The target was an AsnC family transcriptional regulator from Acidianus.

Target sequence: MNLNESSGKPVSAIVLVNTDAGGEEEVYNRLREMKEVSQVFIVYGVYDVVAVVEASDMETLRNFISSSIRKIPKVRSTLTMIIMESKLQEKA

Starting nanobody, numbered sequentially along the chain: QVQLVESGGGLVQAGGSLRLSCAASGFTSTILIMHWYRQAPGKEREWVAAITIEKGRTHYADSVKGRFTISRDNAKNTVYLQMNSLKPEDTAVYYCNVIALTPDLEVLQYWGQGTQVTVSA

Predicted structure:
């Protein structure tokens, strides 16, 4: 399924990252250098770093996560949340 | 008390220009992306343009590429859509949309009330 039916709309995702102990800053710095990454934060909780990622389509997004993010030294695991605006609730 | 307020719409002849503004206020969540969408009478809402807040990366629908420019003013927490070379097909209500992330890692979206753009032949 094409998540962006408008021509040219990027696919956006939030990638939640767990790192090796003490690896948060290194992973943060590597992520913020990547063109596909529009924002990155160090967080406190179940995850250590959060990245906002854009890609032209879902396949490009999956490949970027698997081949670039997951291969950063000290990344232990990732969880991806795809942002899907097409069935949106309006906030009151 | 999140508010998104669009302004700058109006009636313009084909070939003309308008600049839309979207002022965002009251956000306690982290704003990630701001979009412009539009909806013509009897049609589904259509994505027009996007800008990411931190890096300012922009994206456009093919139907507006080269004619519309999205930009932002960080100091005013405001996003703009400069619309040039307007065509009757651009007639629609234009909506601002914000994607934000809560501290609990929930993704929320917010819509403005819209501003009418009418392009006469």
């Amino acid at each position: 399924m094409n998540l962006n039916e408008s021509s040219g709309k990027p696919v956006s995702a939030i990638v939640l990252v767990n790192t090796d102990a003490g690896g948060e800053e290194e992973v943060y710095n590597r992520l913020r250098e990547m063109k596909e990454v529009s924002q990155v934060f160090i967080v406190y909780g179940v995850y250590d770093v959060v990245a906002v990622v854009e890609a032209s389509d879902m396949e490009t997004l999956r490949n970027f996560i698997s081949s670039s993010i997951r291969k950063i030294p000290k990344v232990r695991s990732t969880l991806t949340m795809i942002i899907m605006e097409s069935k949106l609730q309006e906030k009151a | 008390q999140v508010q998104l307020v669009e302004s700058g719409g109006g009636l313009v002849q084909a070939g003309g220009s308008l600049r839309l503004s979207c002022a965002a206020s009251g956000f306690t969540s982290t704003i990630l992306i701001m979009h412009w969408y539009r909806q013509a009478p009897g049609k589904e809402r259509e994505w027009v343009a996007a800008i990411t807040i931190e890096k300012g990366r922009t994206h456009y629908a093919d139907s507006v590429k080269g004619r519309f420019t999205i930009s932002r003013d960080n100091a005013k927490n405001t996003v703009y859509l400069q619309m040039n070379s307007l065509k009757p097909e651009d007639t629609a209500v234009y909506y601002c949309n914000v994607i934000a992330l809560t501290p609990d890692l929930e993704v929320l979206q917010y819509w403005g009330q819209g501003t009418q753009v009418t392009v006469s032949a």

Structures and outcomes alike were computed, with no lab measurement behind them.

## Variant 1

With leucine 108 to methionine, affinity was predicted to decrease. This CDR3 leucine had rested against target Lys91. The variant could not be placed reliably, leaving the cause unclear.

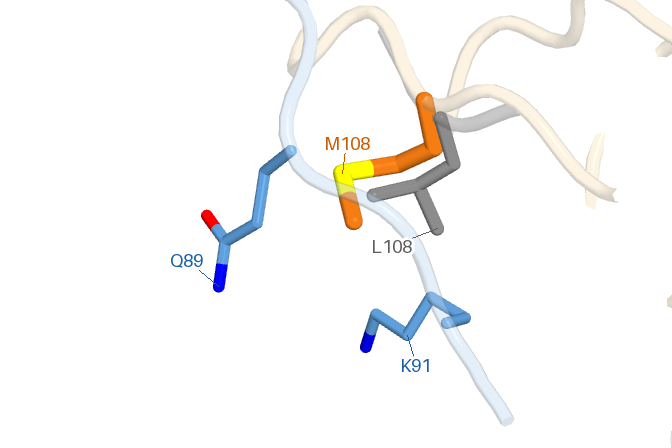
Leucine 108 to methionine, with the old side chain gray, the new one orange, and target Gln89 and Lys91 blue. Here and below, any dashes link polar atoms that lie close in one sampled model; a bond that most other predictions lack is treated as absent in the text.

## Variant 2

When the binder carried glutamate 54 to alanine and glutamine 109 to proline, its predicted affinity fell sharply. The original residues had touched target Gln39 and Leu88, respectively. No dependable complex emerged; proline may have distorted CDR3, but neither substitution was isolated.

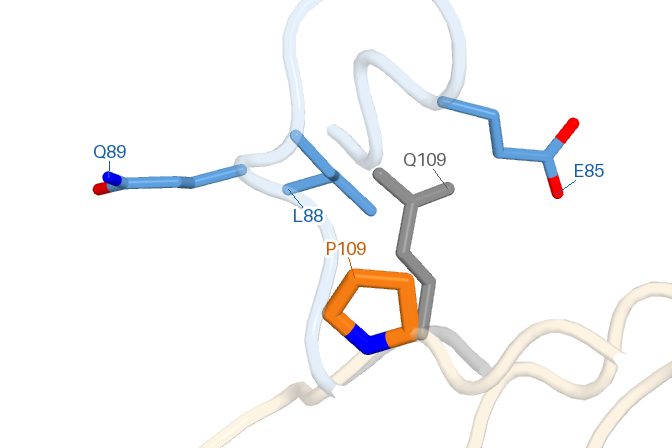
Glutamine 109 to proline, near target Glu85, Leu88 and Gln89.

## Variant 3

Relative to the parent, arginine 57 to glutamate, isoleucine 99 to methionine, leucine 105 to phenylalanine and valine 107 to alanine made a far poorer predicted binder. Arg57 had formed a salt bridge with target Glu54, while the three CDR3 residues covered target Leu16, Val50 and Ile83. The new arrangement was uncertain, though charge repulsion and disturbed packing were both plausible.

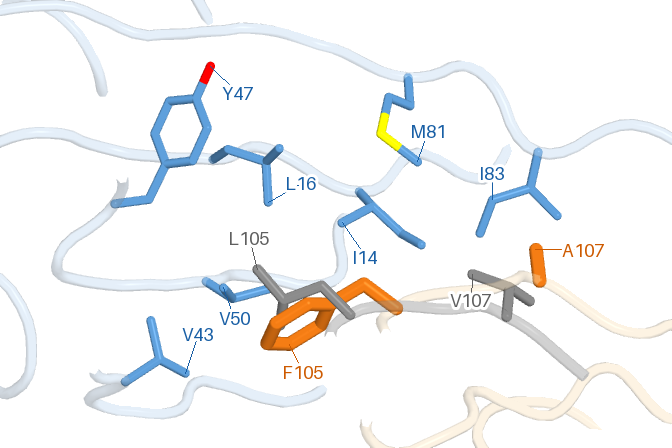
Leucine 105 to phenylalanine and valine 107 to alanine, near target Leu16, Val50 and Ile83.

## Variant 4

Compared with the parent, the binder carrying arginine 57 to asparagine showed a gain in predicted affinity. This CDR2 position gave up its salt bridge to target Glu54 and its hydrogen bond to the target Lys35 backbone, now only grazing both residues. The contacts did not explain the gain. This variant became the parent.

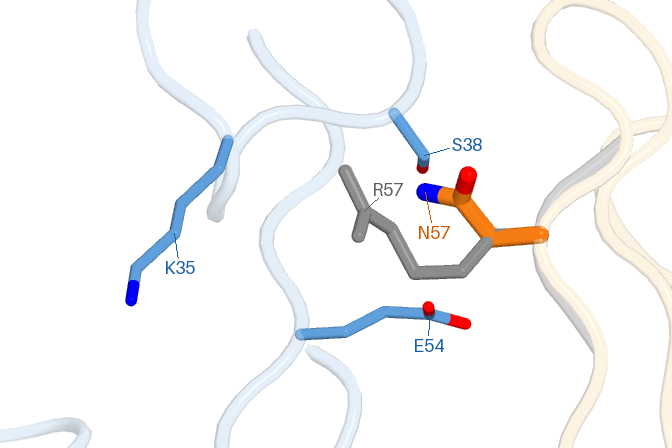
Arginine 57 to asparagine, near target Lys35, Ser38 and Glu54.

## Variant 5

For isoleucine 53 to valine, expected binding was on par with the parent's. Neither side chain engaged the target steadily from this CDR2 position. Binder Asn57 gained a hydrogen bond to target Glu54, but the substitution was not kept.

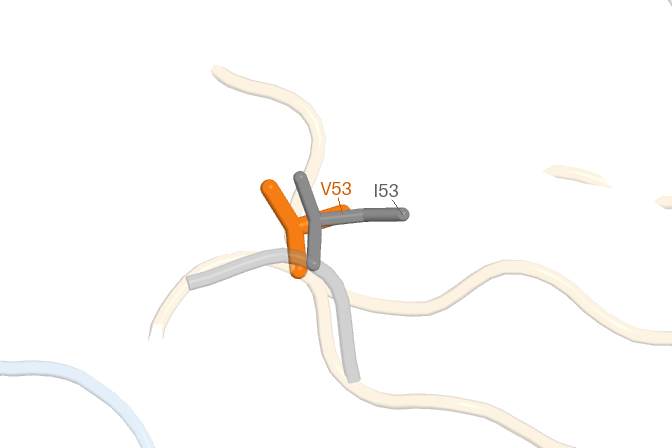
Isoleucine 53 to valine, with no target residue close enough to draw.

## Variant 6

Isoleucine 33 to valine was computed to be unfavorable. The shorter CDR1 side chain lost a faint contact with target Ser12, and binder Ile99 moved from target Ile83 to Leu88. The extra carbon may have supported neighboring packing.

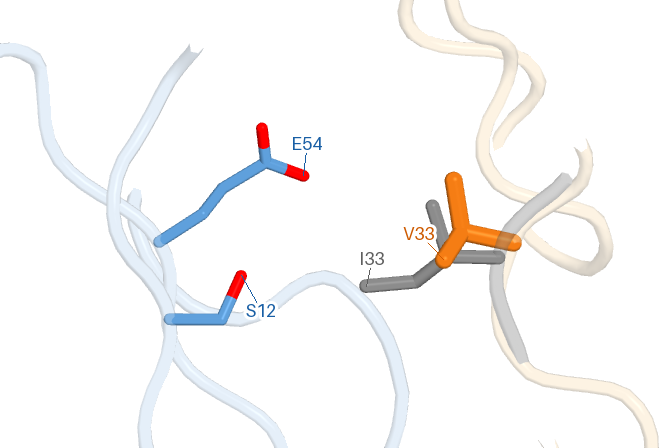
Isoleucine 33 to valine, near target Ser12 and Glu54.

## Variant 7

With isoleucine 33 to leucine and leucine 101 to tyrosine, affinity was predicted to decrease greatly. Ile33 had brushed target Ser12, and Leu101 in CDR3 had lain against target Phe41. Tyrosine might have crowded that spot, but the modelled complex was unreliable and either substitution could have been responsible.

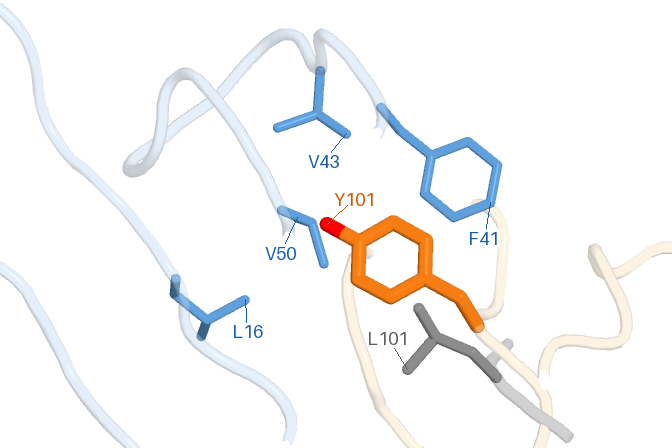
Leucine 101 to tyrosine, near target Leu16, Phe41, Val43 and Val50.

## Variant 8

When the binder carried leucine 105 to histidine, its predicted affinity fell steeply. The leucine had made nonpolar contact with target Val50. No trustworthy placement resulted, but polar histidine probably suited this hydrophobic patch poorly.

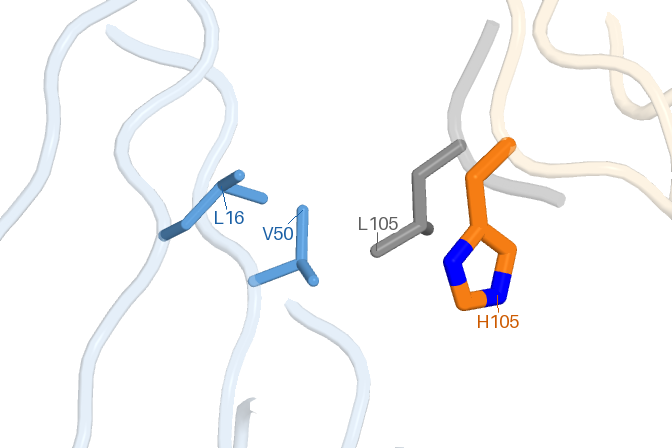
Leucine 105 to histidine, laid onto the parent's pose near target Leu16 and Val50.

## Variant 9

Relative to the parent, leucine 32 to asparagine and glutamate 54 to histidine made a poorer predicted binder. Position 32 in CDR1 traded packing against target Phe41 and Val52 for a hydrogen bond to Gln39. His54 touched target Ser38 and Gln39, while binder Thr52 and Lys55 lost packing contacts. Lost hydrophobic burial was a plausible cause, though not isolated.

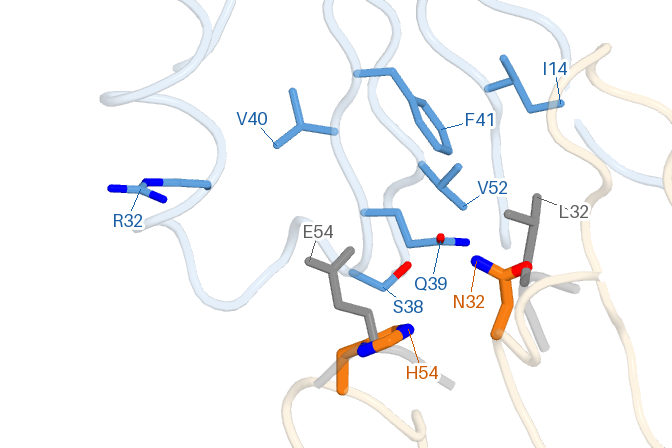
Leucine 32 to asparagine and glutamate 54 to histidine, near target Ser38, Gln39, Phe41 and Val52.

## Variant 10

Compared with the parent, the binder carrying leucine 32 to isoleucine and asparagine 97 to tyrosine showed a gain in modelled affinity. Ile32 kept contact with target Val52 but not Phe41. Where Asn97 had scarcely reached target Glu85, tyrosine lay against it and hydrogen-bonded to the target Ser86 backbone.

The binder also shifted, bringing Ile33 onto target Glu54 and framework Tyr37 into a hydrogen bond with target Glu85. The longer reach at 97 may have helped, but the gain belonged to the pair. Both were carried forward.

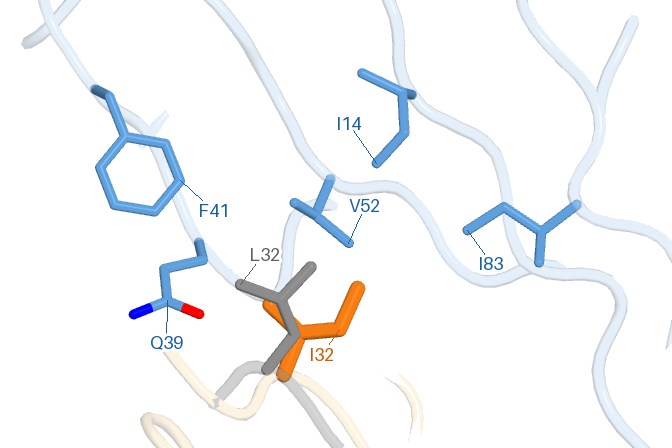
Leucine 32 to isoleucine, near target Ile14, Phe41 and Val52.

## Variant 11

For isoleucine 32 to leucine, histidine 35 to tyrosine, asparagine 57 to arginine and tyrosine 97 to asparagine, expected binding was far weaker than the parent's. The binder shifted, position 35 moved from target Pro10 to Lys9, and the hydrogen bonds from Tyr37 and Tyr97 to target Glu85 and Ser86 vanished. Broader Leu32 packing and the restored Arg57 salt bridge evidently did not compensate.

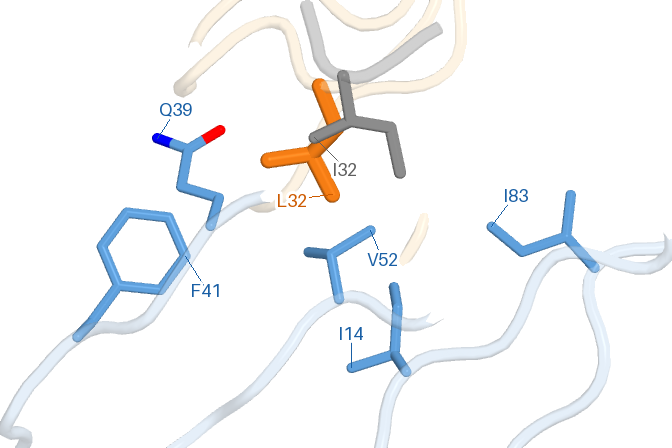
Isoleucine 32 to leucine, near target Ile14, Phe41 and Val52.

## Variant 12

Glycine 56 to proline had essentially no computed effect and was not kept. Neither residue held onto the target, and CDR2 apparently tolerated the rigid ring, although binder Ile33 and Val107 each lost a contact.

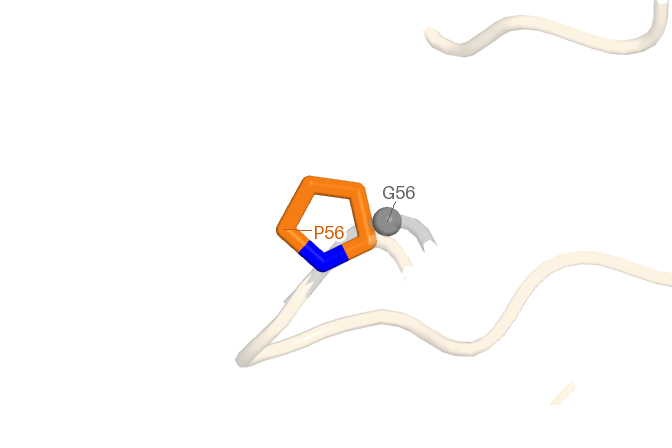
Glycine 56 to proline, with no target residue close enough to draw.

## Variant 13

With valine 107 to isoleucine, affinity was predicted to stay put. The larger side chain kept target Ile83 and added Ile14, suggesting spare room that brought little benefit when filled. Valine remained.

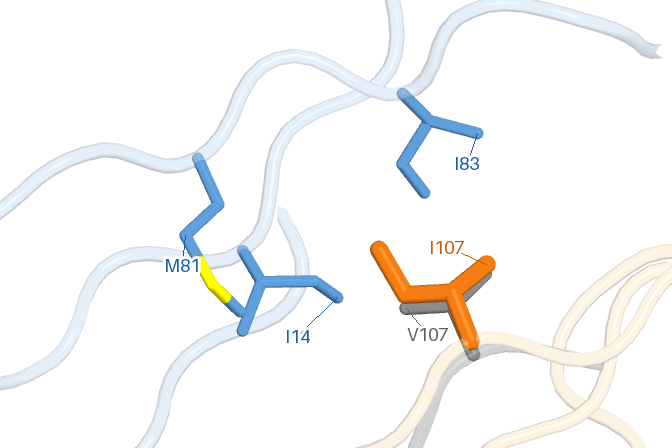
Valine 107 to isoleucine, near target Ile14, Met81 and Ile83.

## Variant 14

When the binder carried isoleucine 99 to tryptophan, its predicted affinity rose. Tryptophan retained contact with target Ile83 and reached Ser12, while Val107 replaced Leu101 against target Ile14. The broad indole ring probably filled this space more fully. This variant became the parent.

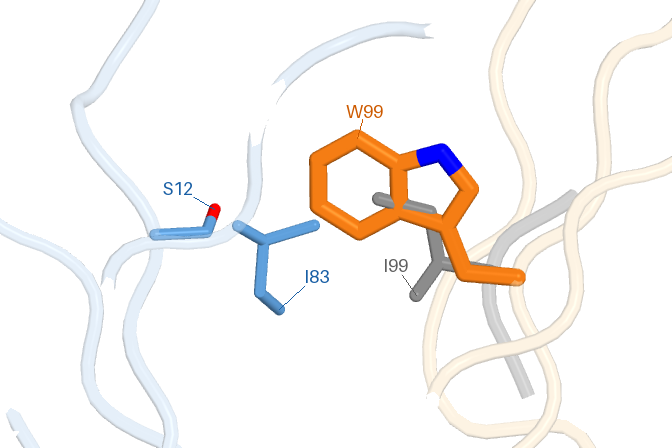
Isoleucine 99 to tryptophan, near target Ser12 and Ile83.

## Variant 15

Relative to the parent, isoleucine 33 to threonine made a poorer predicted binder. Packing against target Glu54 faded, and binder Tyr97 lost its hydrogen bond to the target Ser86 backbone, although Trp99 gained contacts. As with valine, a smaller side chain here seemed to unsettle the surrounding interface.

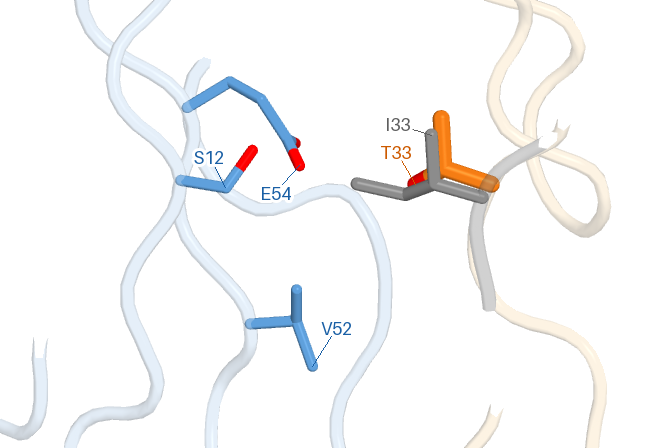
Isoleucine 33 to threonine, near target Ser12, Val52 and Glu54.

## Variant 16

Compared with the parent, the binder carrying isoleucine 53 to valine, glutamate 54 to glycine, leucine 105 to tyrosine and glutamine 109 to serine showed a gain in predicted affinity. Val53 took over the packing against target Gln39 from binder position 54. Tyr105 kept target Val50 and added Leu16 and Tyr47.

Gln109 had hydrogen-bonded to the backbone of target Met84 and Ser86. Ser109 instead touched target Leu88 and paired backbone to backbone with Gln89 and Lys91. This strand-like pairing and the wider aromatic contact may both have helped, but neither was isolated. All four substitutions were kept.

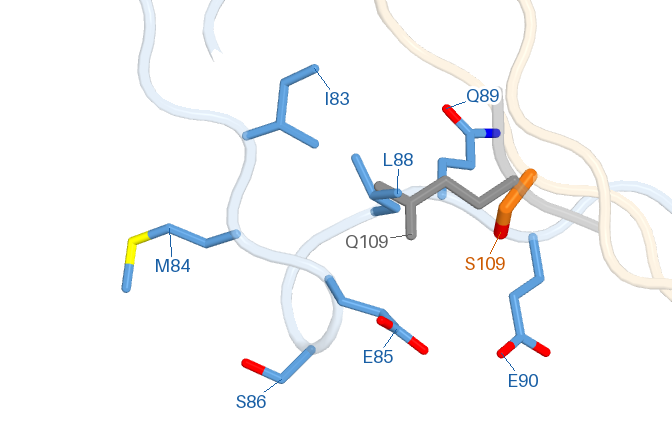
Glutamine 109 to serine, near target Met84, Ser86, Leu88 and Gln89.

## The resulting design

Variant 16 was the best overall, with a confidently modelled interface and far stronger predicted binding than the start. It carried Ile32, Val53, Gly54, Asn57, Tyr97, Trp99, Tyr105 and Ser109.

Final sequence: QVQLVESGGGLVQAGGSLRLSCAASGFTSTIIIMHWYRQAPGKEREWVAAITVGKGNTHYADSVKGRFTISRDNAKNTVYLQMNSLKPEDTAVYYCYVWALTPDYEVLSYWGQGTQVTVSA

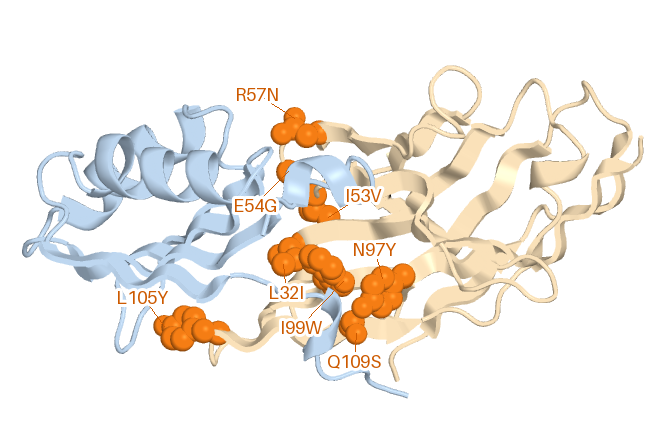
The final complex, with the target pale blue, the binder pale orange and side chains that differ from the start as orange spheres.

The predictions favored nonpolar cover for the target's Ile14, Leu16, Val50, Val52 and Ile83. On the binder, that meant aliphatic residues at 32, 101 and 107, tryptophan at 99, and leucine or tyrosine at 105, supported by isoleucine at 33.

Along target residues 85 to 91, they favored a design with aromatic contacts from Tyr37, Tyr97, Tyr110 and Trp111, and backbone pairing at 109. In CDR2, Lys55 hydrogen-bonded to the target backbone, Asn57 and His59 engaged target Glu54, and asparagine was preferred to arginine at 57.

The predictions disfavored smaller residues at binder position 33, histidine at 105 and methionine at 108. Asparagine at 32, glutamate at 57, tyrosine at 101 and proline at 109 were also suspect, although each appeared only alongside other substitutions.